User: A lone cysteine sits among the helices of this site on the S23 ribosomal protein from Mesotoga. I have the target and a nanobody to bind it, each numbered sequentially along its chain.

Target: MEFKNLIIWQKAVELAESVYSLIHKFPSFETFGLGNQLRKASVSIPSNIAEGSARGHAKEYIQFLYQSRGSLAEVITQVELAMKFGYAEASETLKIDALCVELSKMINLTITSLKSKLVRS

Starting nanobody: QVQLVETGGGLVQPGGSLKLSCAASGSIFSAYSMGWYRQAPGKQRELVATMSSLGSANSEDSVKGRFTISRDNAKNTVYLQMNSLKPEDTAVYYCNAERILRRGLNYWGQGTQVTVSS

Where does the nanobody sit?

Model: All structures and binding outcomes here are computed, with nothing measured. In CDR3, I100 rests against that cysteine, target C100, and its neighbour L101 lies on target I76, V79 and M83. CDR2 reaches target K11, K95, A98 and E102. This design is the first baseline, and each candidate is compared with the best so far.

User: Does S33P+L101W improve complementarity with the target?

Model: No, predicted binding worsens sharply, and no reliable pose emerges. S33 in CDR1 normally touches target V101, while L101 fills a nonpolar patch. Proline may distort CDR1, or tryptophan may be too large for the patch. Both swaps are dropped.

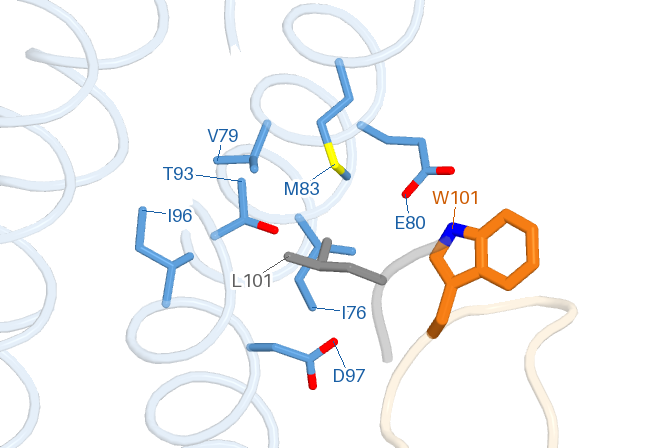
L101W laid onto the baseline pose near target I76, V79 and M83, with the old side chain gray, the new one orange and target residues blue. Throughout, dashed lines are the polar contacts of just the one model drawn; the text goes by what most predictions agree on, which may be fewer bonds.

User: Is binding lost with L54I+I100F+R102Y?

Model: No, the prediction is a gain, and this becomes the baseline. In CDR2, I54 keeps leucine's contacts with target K95 and A98. F100 still covers target I76, C100 and V101 and now reaches S104. Y102 keeps the backbone hydrogen bond to target E80 and the contact with M83, but leaves A90. Binder R99 also gains a salt bridge to target D97. The broader phenyl ring plausibly helps, though no swap is isolated.

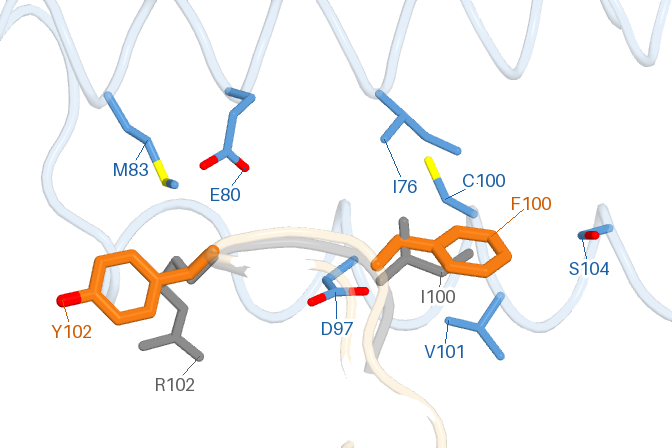
I100F and R102Y beside target I76, E80, M83, C100 and S104.

User: Is complex formation favoured or disfavoured by I54A+F100I+Y102S?

Model: Strongly disfavoured in the prediction, with no dependable placement, so the baseline stays. All three side chains shrink, probably giving up packing against target K95 and A98, the C100 patch, and M83. The starting design binds in the model with I100, so isoleucine there is unlikely to be the whole explanation.

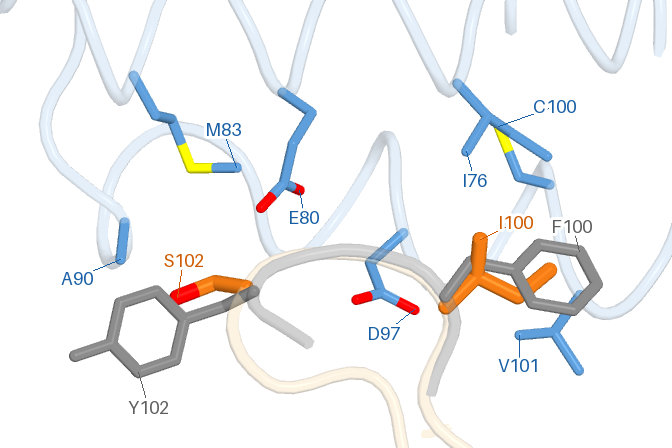
F100I and Y102S beside target I76, M83, C100 and V101.

User: Would R99H+L101W+Y102T bind better or worse than the baseline?

Model: Far worse, by prediction. The pose is uncertain and the swaps are discarded. In CDR3, histidine is a poor substitute for R99's salt bridge to target D97, and threonine offers M83 less surface than tyrosine. L101W features in another setback, again alongside other changes.

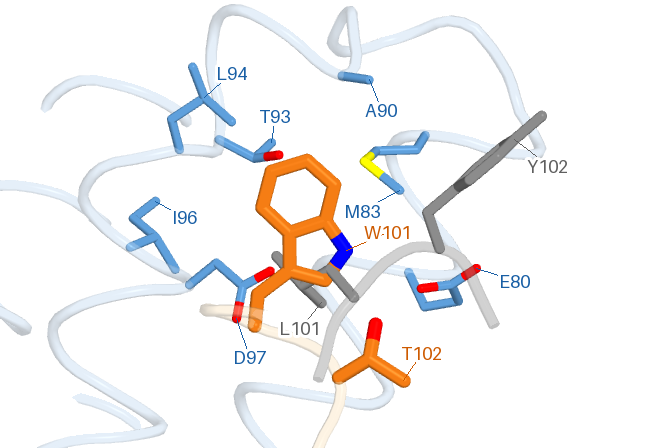
L101W and Y102T laid onto the baseline pose near target E80, M83 and D97.

User: How would you describe the impact of S52G+F100R+L101P?

Model: Very negative, most likely, as the model finds no convincing complex. The baseline holds. Glycine removes the CDR2 side chain touching target E102, and arginine brings charge to the nonpolar C100 patch. Proline has no backbone NH, which could break the hydrogen bond from binder position 101 to target D97.

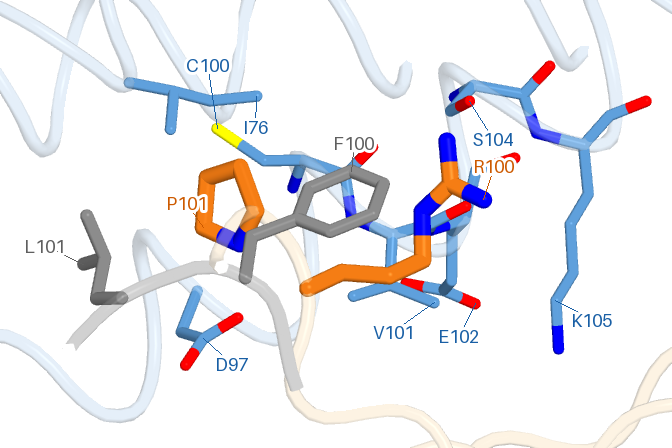
L101P and F100R laid onto the baseline pose near target I76, D97, C100 and V101.

User: Is S33H+S56A predicted to strengthen or weaken binding?

Model: Predicted to weaken it greatly, leaving no settled pose, so neither swap is kept. Alanine lacks the hydroxyl with which S56 in CDR2 bonds to target K11 and E102. Histidine may also crowd target V101, where the small S33 fits.

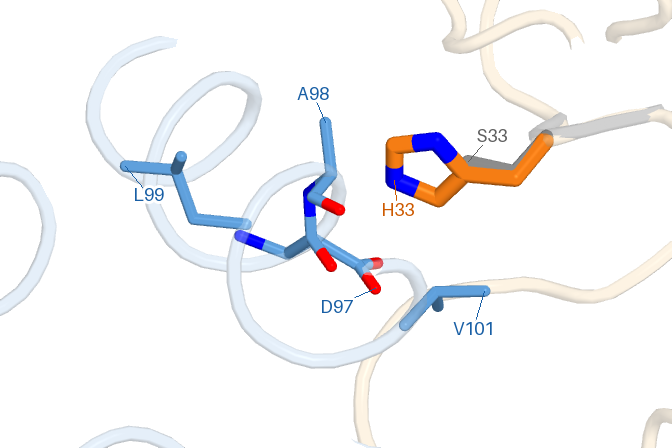
S33H laid onto the baseline pose near target D97, A98 and V101.

User: Does I54M+N58K+F100I improve the fit?

Model: No, modelled binding is much worse, with no trustworthy pose, and the baseline stands. N58 in CDR2 hydrogen-bonds to target E102. Lysine could in principle pair with that acid, but may be too long or too close to target K11. Meanwhile, position 54 becomes more flexible and position 100 loses its ring.

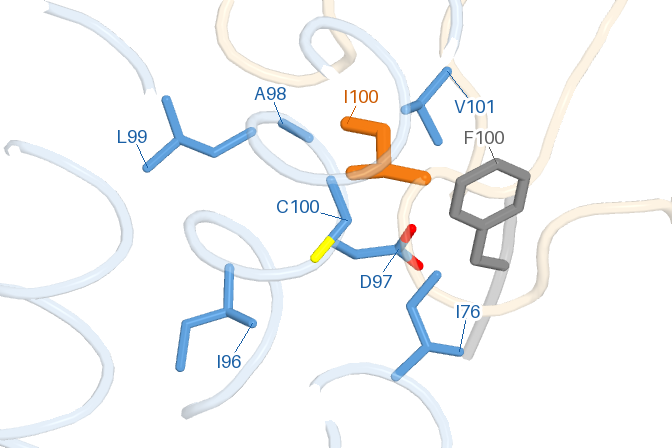
F100I laid onto the baseline pose near target I76, C100 and V101.

User: Is binding lost with S52I+S56N?

Model: Yes, predicted binding declines steeply and the placement becomes unreliable, so both are set aside. These serines both meet target E102, and S56 also bonds to K11. Isoleucine may be too bulky beside the acid, or asparagine may hold its polar groups in an unsuitable position.

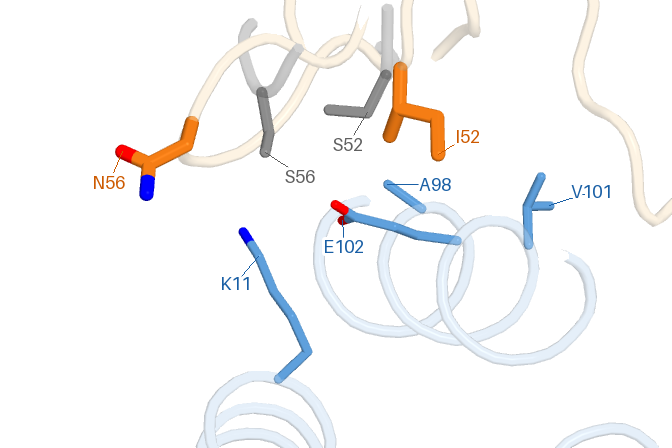
S52I and S56N beside target K11, A98, V101 and E102.

User: Does R99L+L101F favour or disfavour the complex?

Model: It heavily disfavours it in the model, which yields no clear pose. The baseline is unchanged. Leucine cannot reproduce R99's salt bridge to target D97, and phenylalanine enlarges the side chain on target I76, V79 and M83. This pair cannot show which change matters.

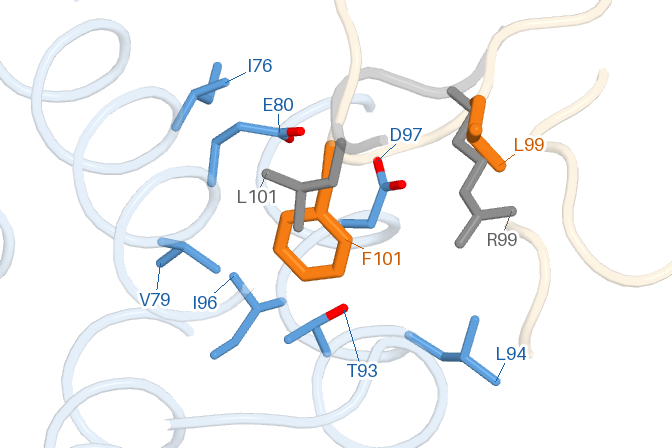
L101F and R99L laid onto the baseline pose near target I76, V79 and D97.

User: Would S52T+E98Q+F100Y bind better or worse?

Model: Much worse, as computed, with no credible pose, so none carries forward. The swaps look conservative, but glutamine removes the charge that pairs E98 in CDR3 with target K105. Tyrosine adds a hydroxyl at the largely nonpolar C100 patch, and threonine adds a methyl beside target E102. Any could be costly.

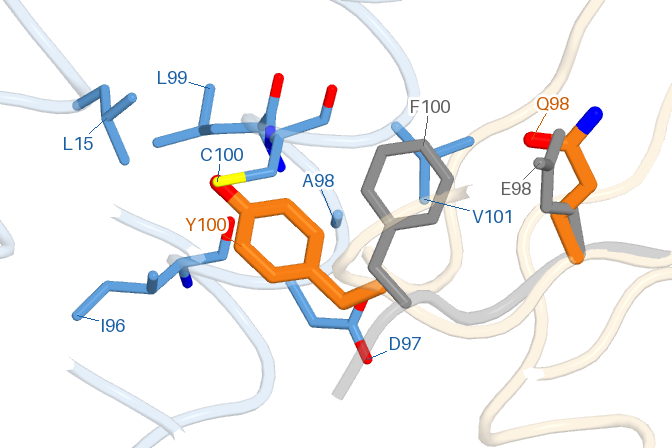
F100Y and E98Q laid onto the baseline pose near target D97, C100 and V101.

User: What is the impact of T50I+S56Q?

Model: Strongly positive, the prediction suggests, making this the new baseline. T50 in CDR2 only grazes target K105, whereas I50 packs against E102 and K105, probably along their hydrocarbon stems. Q56 keeps the hydrogen bond to target K11 but gives up E102.

Elsewhere, framework Y37 gains a hydrogen bond to target K105, and binder N58 and E60 touch target M106 and L109 respectively. The S52 contact and the R99 salt bridge disappear. The interface seems to resettle, and the two swaps share the credit.

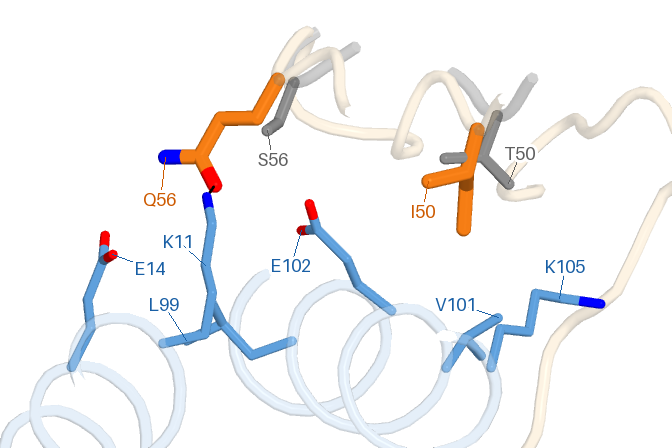
S56Q and T50I beside target K11, E102 and K105.

User: Should N58R+R99Y strengthen or weaken binding?

Model: It is predicted to weaken it severely, with no firm pose, so the baseline remains. N58 bonds to target E102 and touches M106, where arginine, like lysine, may be too long. R99 now only brushes the target around L94 and D97, so its old contacts say little about tyrosine's effect.

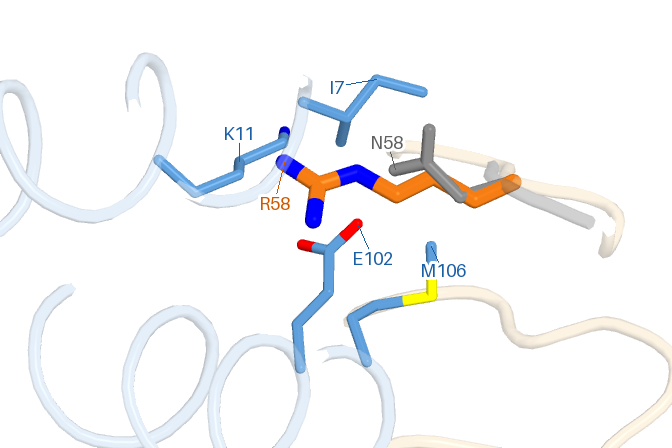
N58R laid onto the baseline pose near target I7, K11, E102 and M106.

User: Does S53P+S59G improve complementarity?

Model: No, predicted binding is far worse, and the pair is dropped. P53 actually packs against target L94 and A98, which serine only skims, and binder R99 regains its salt bridge to D97. Binder I54 loses target A98, while position 59 has no lasting contact either way. These contacts don't explain so large a decline, though proline and glycine could both alter CDR2's shape.

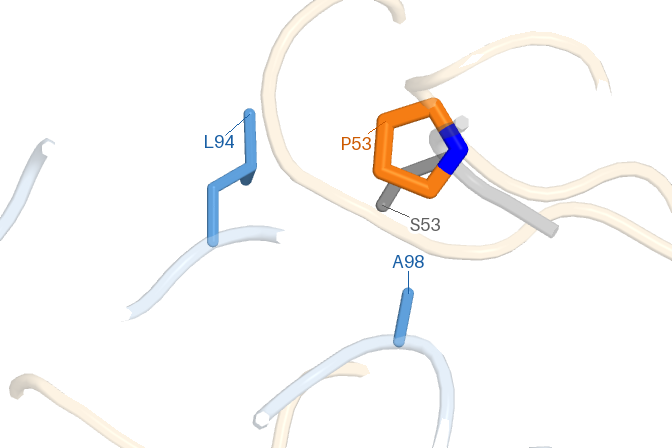
S53P beside target L94 and A98.

User: Is binding lost with N58T+N96D+Y102R?

Model: No, it is about preserved in the prediction, and the baseline stays. T58 trades target E102 and M106 for I7. In CDR3, D96 turns a hydrogen bond with target K105 into a salt bridge, while binder E98 loses its packing on that lysine. R102 matches tyrosine's contacts with target E80, M83 and A90, suggesting that either large side chain can serve.

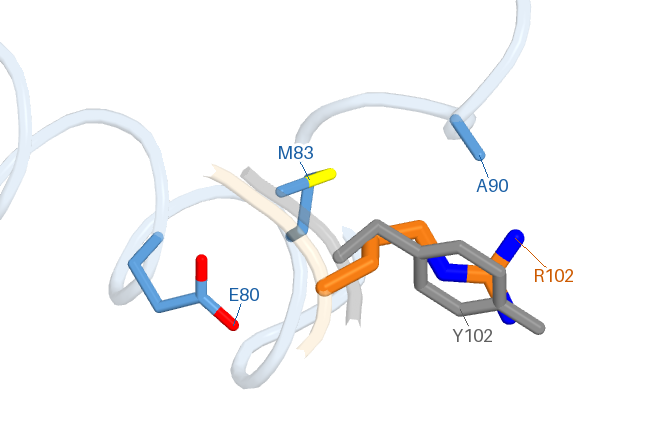
Y102R beside target E80, M83 and A90.

User: Is complex formation favoured or disfavoured by S53F+Q56Y+F100Y?

Model: Greatly disfavoured, according to a prediction that offers no reliable pose. Nothing is kept. A large ring replaces the serine near target L94 and A98, another replaces the glutamine bonded to K11, and a hydroxyl enters the C100 patch. Crowding is plausible, but its source is unclear.

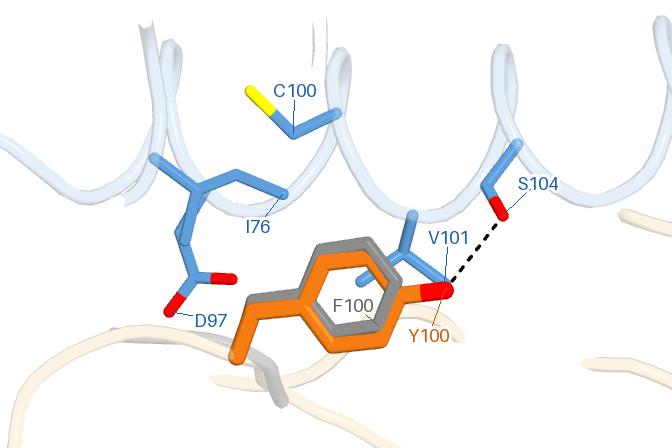
F100Y beside target I76, C100, V101 and S104.

User: Would S33N+I54F+F100Y bind better or worse than the baseline?

Model: Far worse is the prediction, again without a dependable pose, so the baseline holds. Asparagine brings a larger polar group to target V101, and phenylalanine may overfill the space beside K95 and A98. F100Y keeps appearing in poor candidates, which makes it suspect without isolating it.

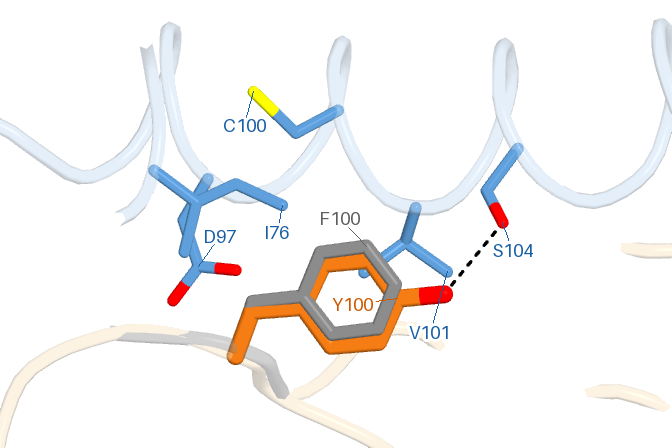
F100Y beside target I76, D97, C100 and V101.

User: How does N58T+L101F affect binding?

Model: Negligibly, the model suggests, so the baseline is retained. F101 keeps target I76, V79, M83 and D97 and reaches T93 and I96, but leaves E80. Binder Y102 loses its backbone bond to E80 too. T58 touches target M106 without bonding to E102. Gains and losses may cancel. Phenylalanine can evidently fit at 101, so its earlier setback may reflect R99L or the older baseline.

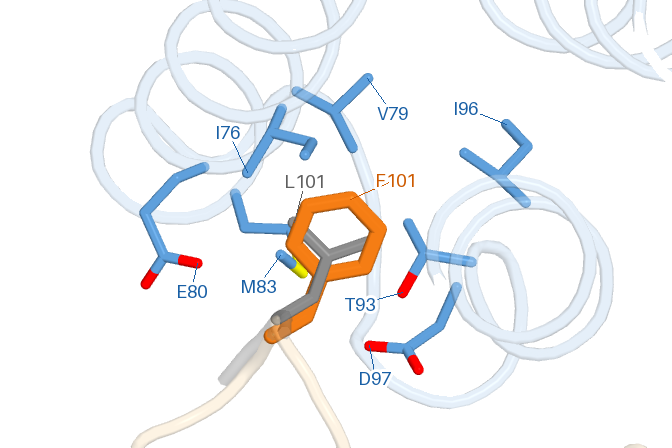
L101F beside target I76, V79, M83, T93 and I96.

User: Is S53A+N58T predicted to strengthen or weaken binding?

Model: Predicted to strengthen it, and this becomes the baseline. A53 settles against target L94. T58 keeps the hydrogen bond to target E102 and the M106 contact while adding I7, a setting suited to its hydroxyl and methyl. Binder I50 also reaches M106, though E98 loses its packing on K105. The other N58T candidates are roughly neutral, so the gain may depend on A53 or on the pairing.

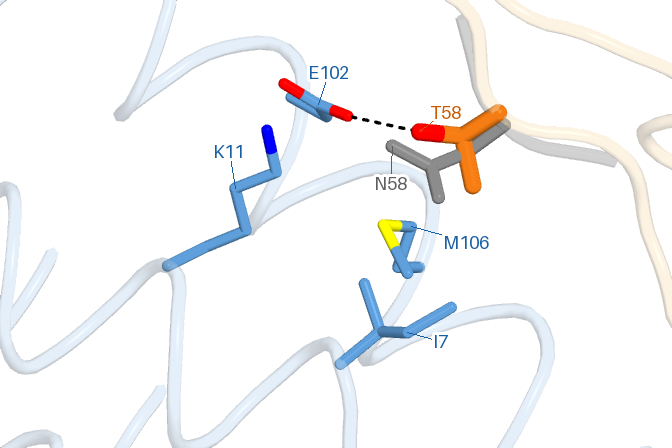
N58T beside target I7, K11, E102 and M106.

User: Does A53T+I54Q+F100L improve complementarity?

Model: No, modelled binding worsens, and the swaps are dropped. T53 only grazes target L94 and A98. Q54 keeps K95 but loses L94 and A98, and L100 keeps C100 and V101 but loses I76 and S104. Binder Y37 also loses its hydrogen bond to target K105. The R99 salt bridge returns, apparently too little to offset the thinner packing.

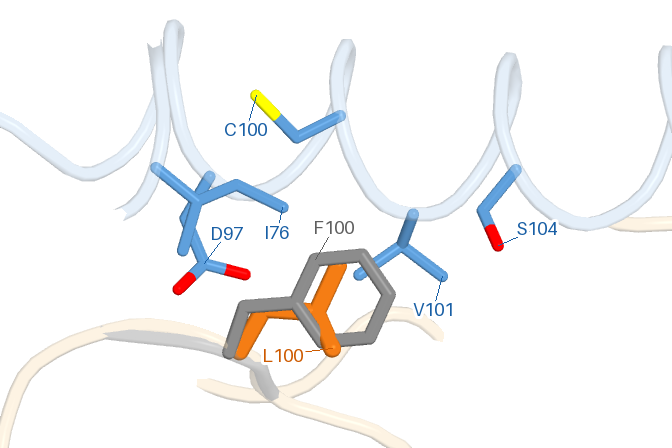
F100L beside target I76, C100, V101 and S104.

User: Which design is best overall?

Model: The one carrying T50I+S53A+L54I+S56Q+N58T+I100F+R102Y. It has a confidently modelled interface and is predicted to bind far better than the start.

Its sequence is: QVQLVETGGGLVQPGGSLKLSCAASGSIFSAYSMGWYRQAPGKQRELVAIMSAIGQATSEDSVKGRFTISRDNAKNTVYLQMNSLKPEDTAVYYCNAERFLYRGLNYWGQGTQVTVSS

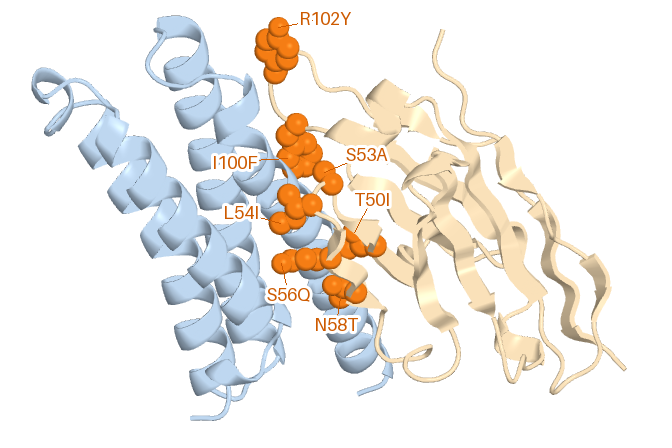
The whole final complex, with the target pale blue, the binder pale orange and side chains that differ from the start as orange spheres.

User: What does this target want from a binder?

Model: The predictions favour a hydrophobic CDR3 tip, with F100 over target I76, C100 and V101, and leucine, or possibly phenylalanine, at 101 against V79 and M83. Both positions make backbone hydrogen bonds to target D97. Tyrosine or arginine at 102 covers M83 while its backbone bonds to E80.

In CDR2, they favour compact nonpolar side chains: I50 against target E102, K105 and M106, A53 on L94, and I54 along L94, K95 and A98. Q56 and T58 supply hydrogen bonds to target K11 and E102. Target K105 is met by polar partners, binder Y37, N96 and E98.

The predictions argue for keeping the small serines at binder positions 33 and 52. They also caution against prolines in these loops, tryptophan at 101, long positive side chains at 58, small ones at 102, and tyrosine or arginine at 100. Those warnings all come from combined swaps, so each is an inference.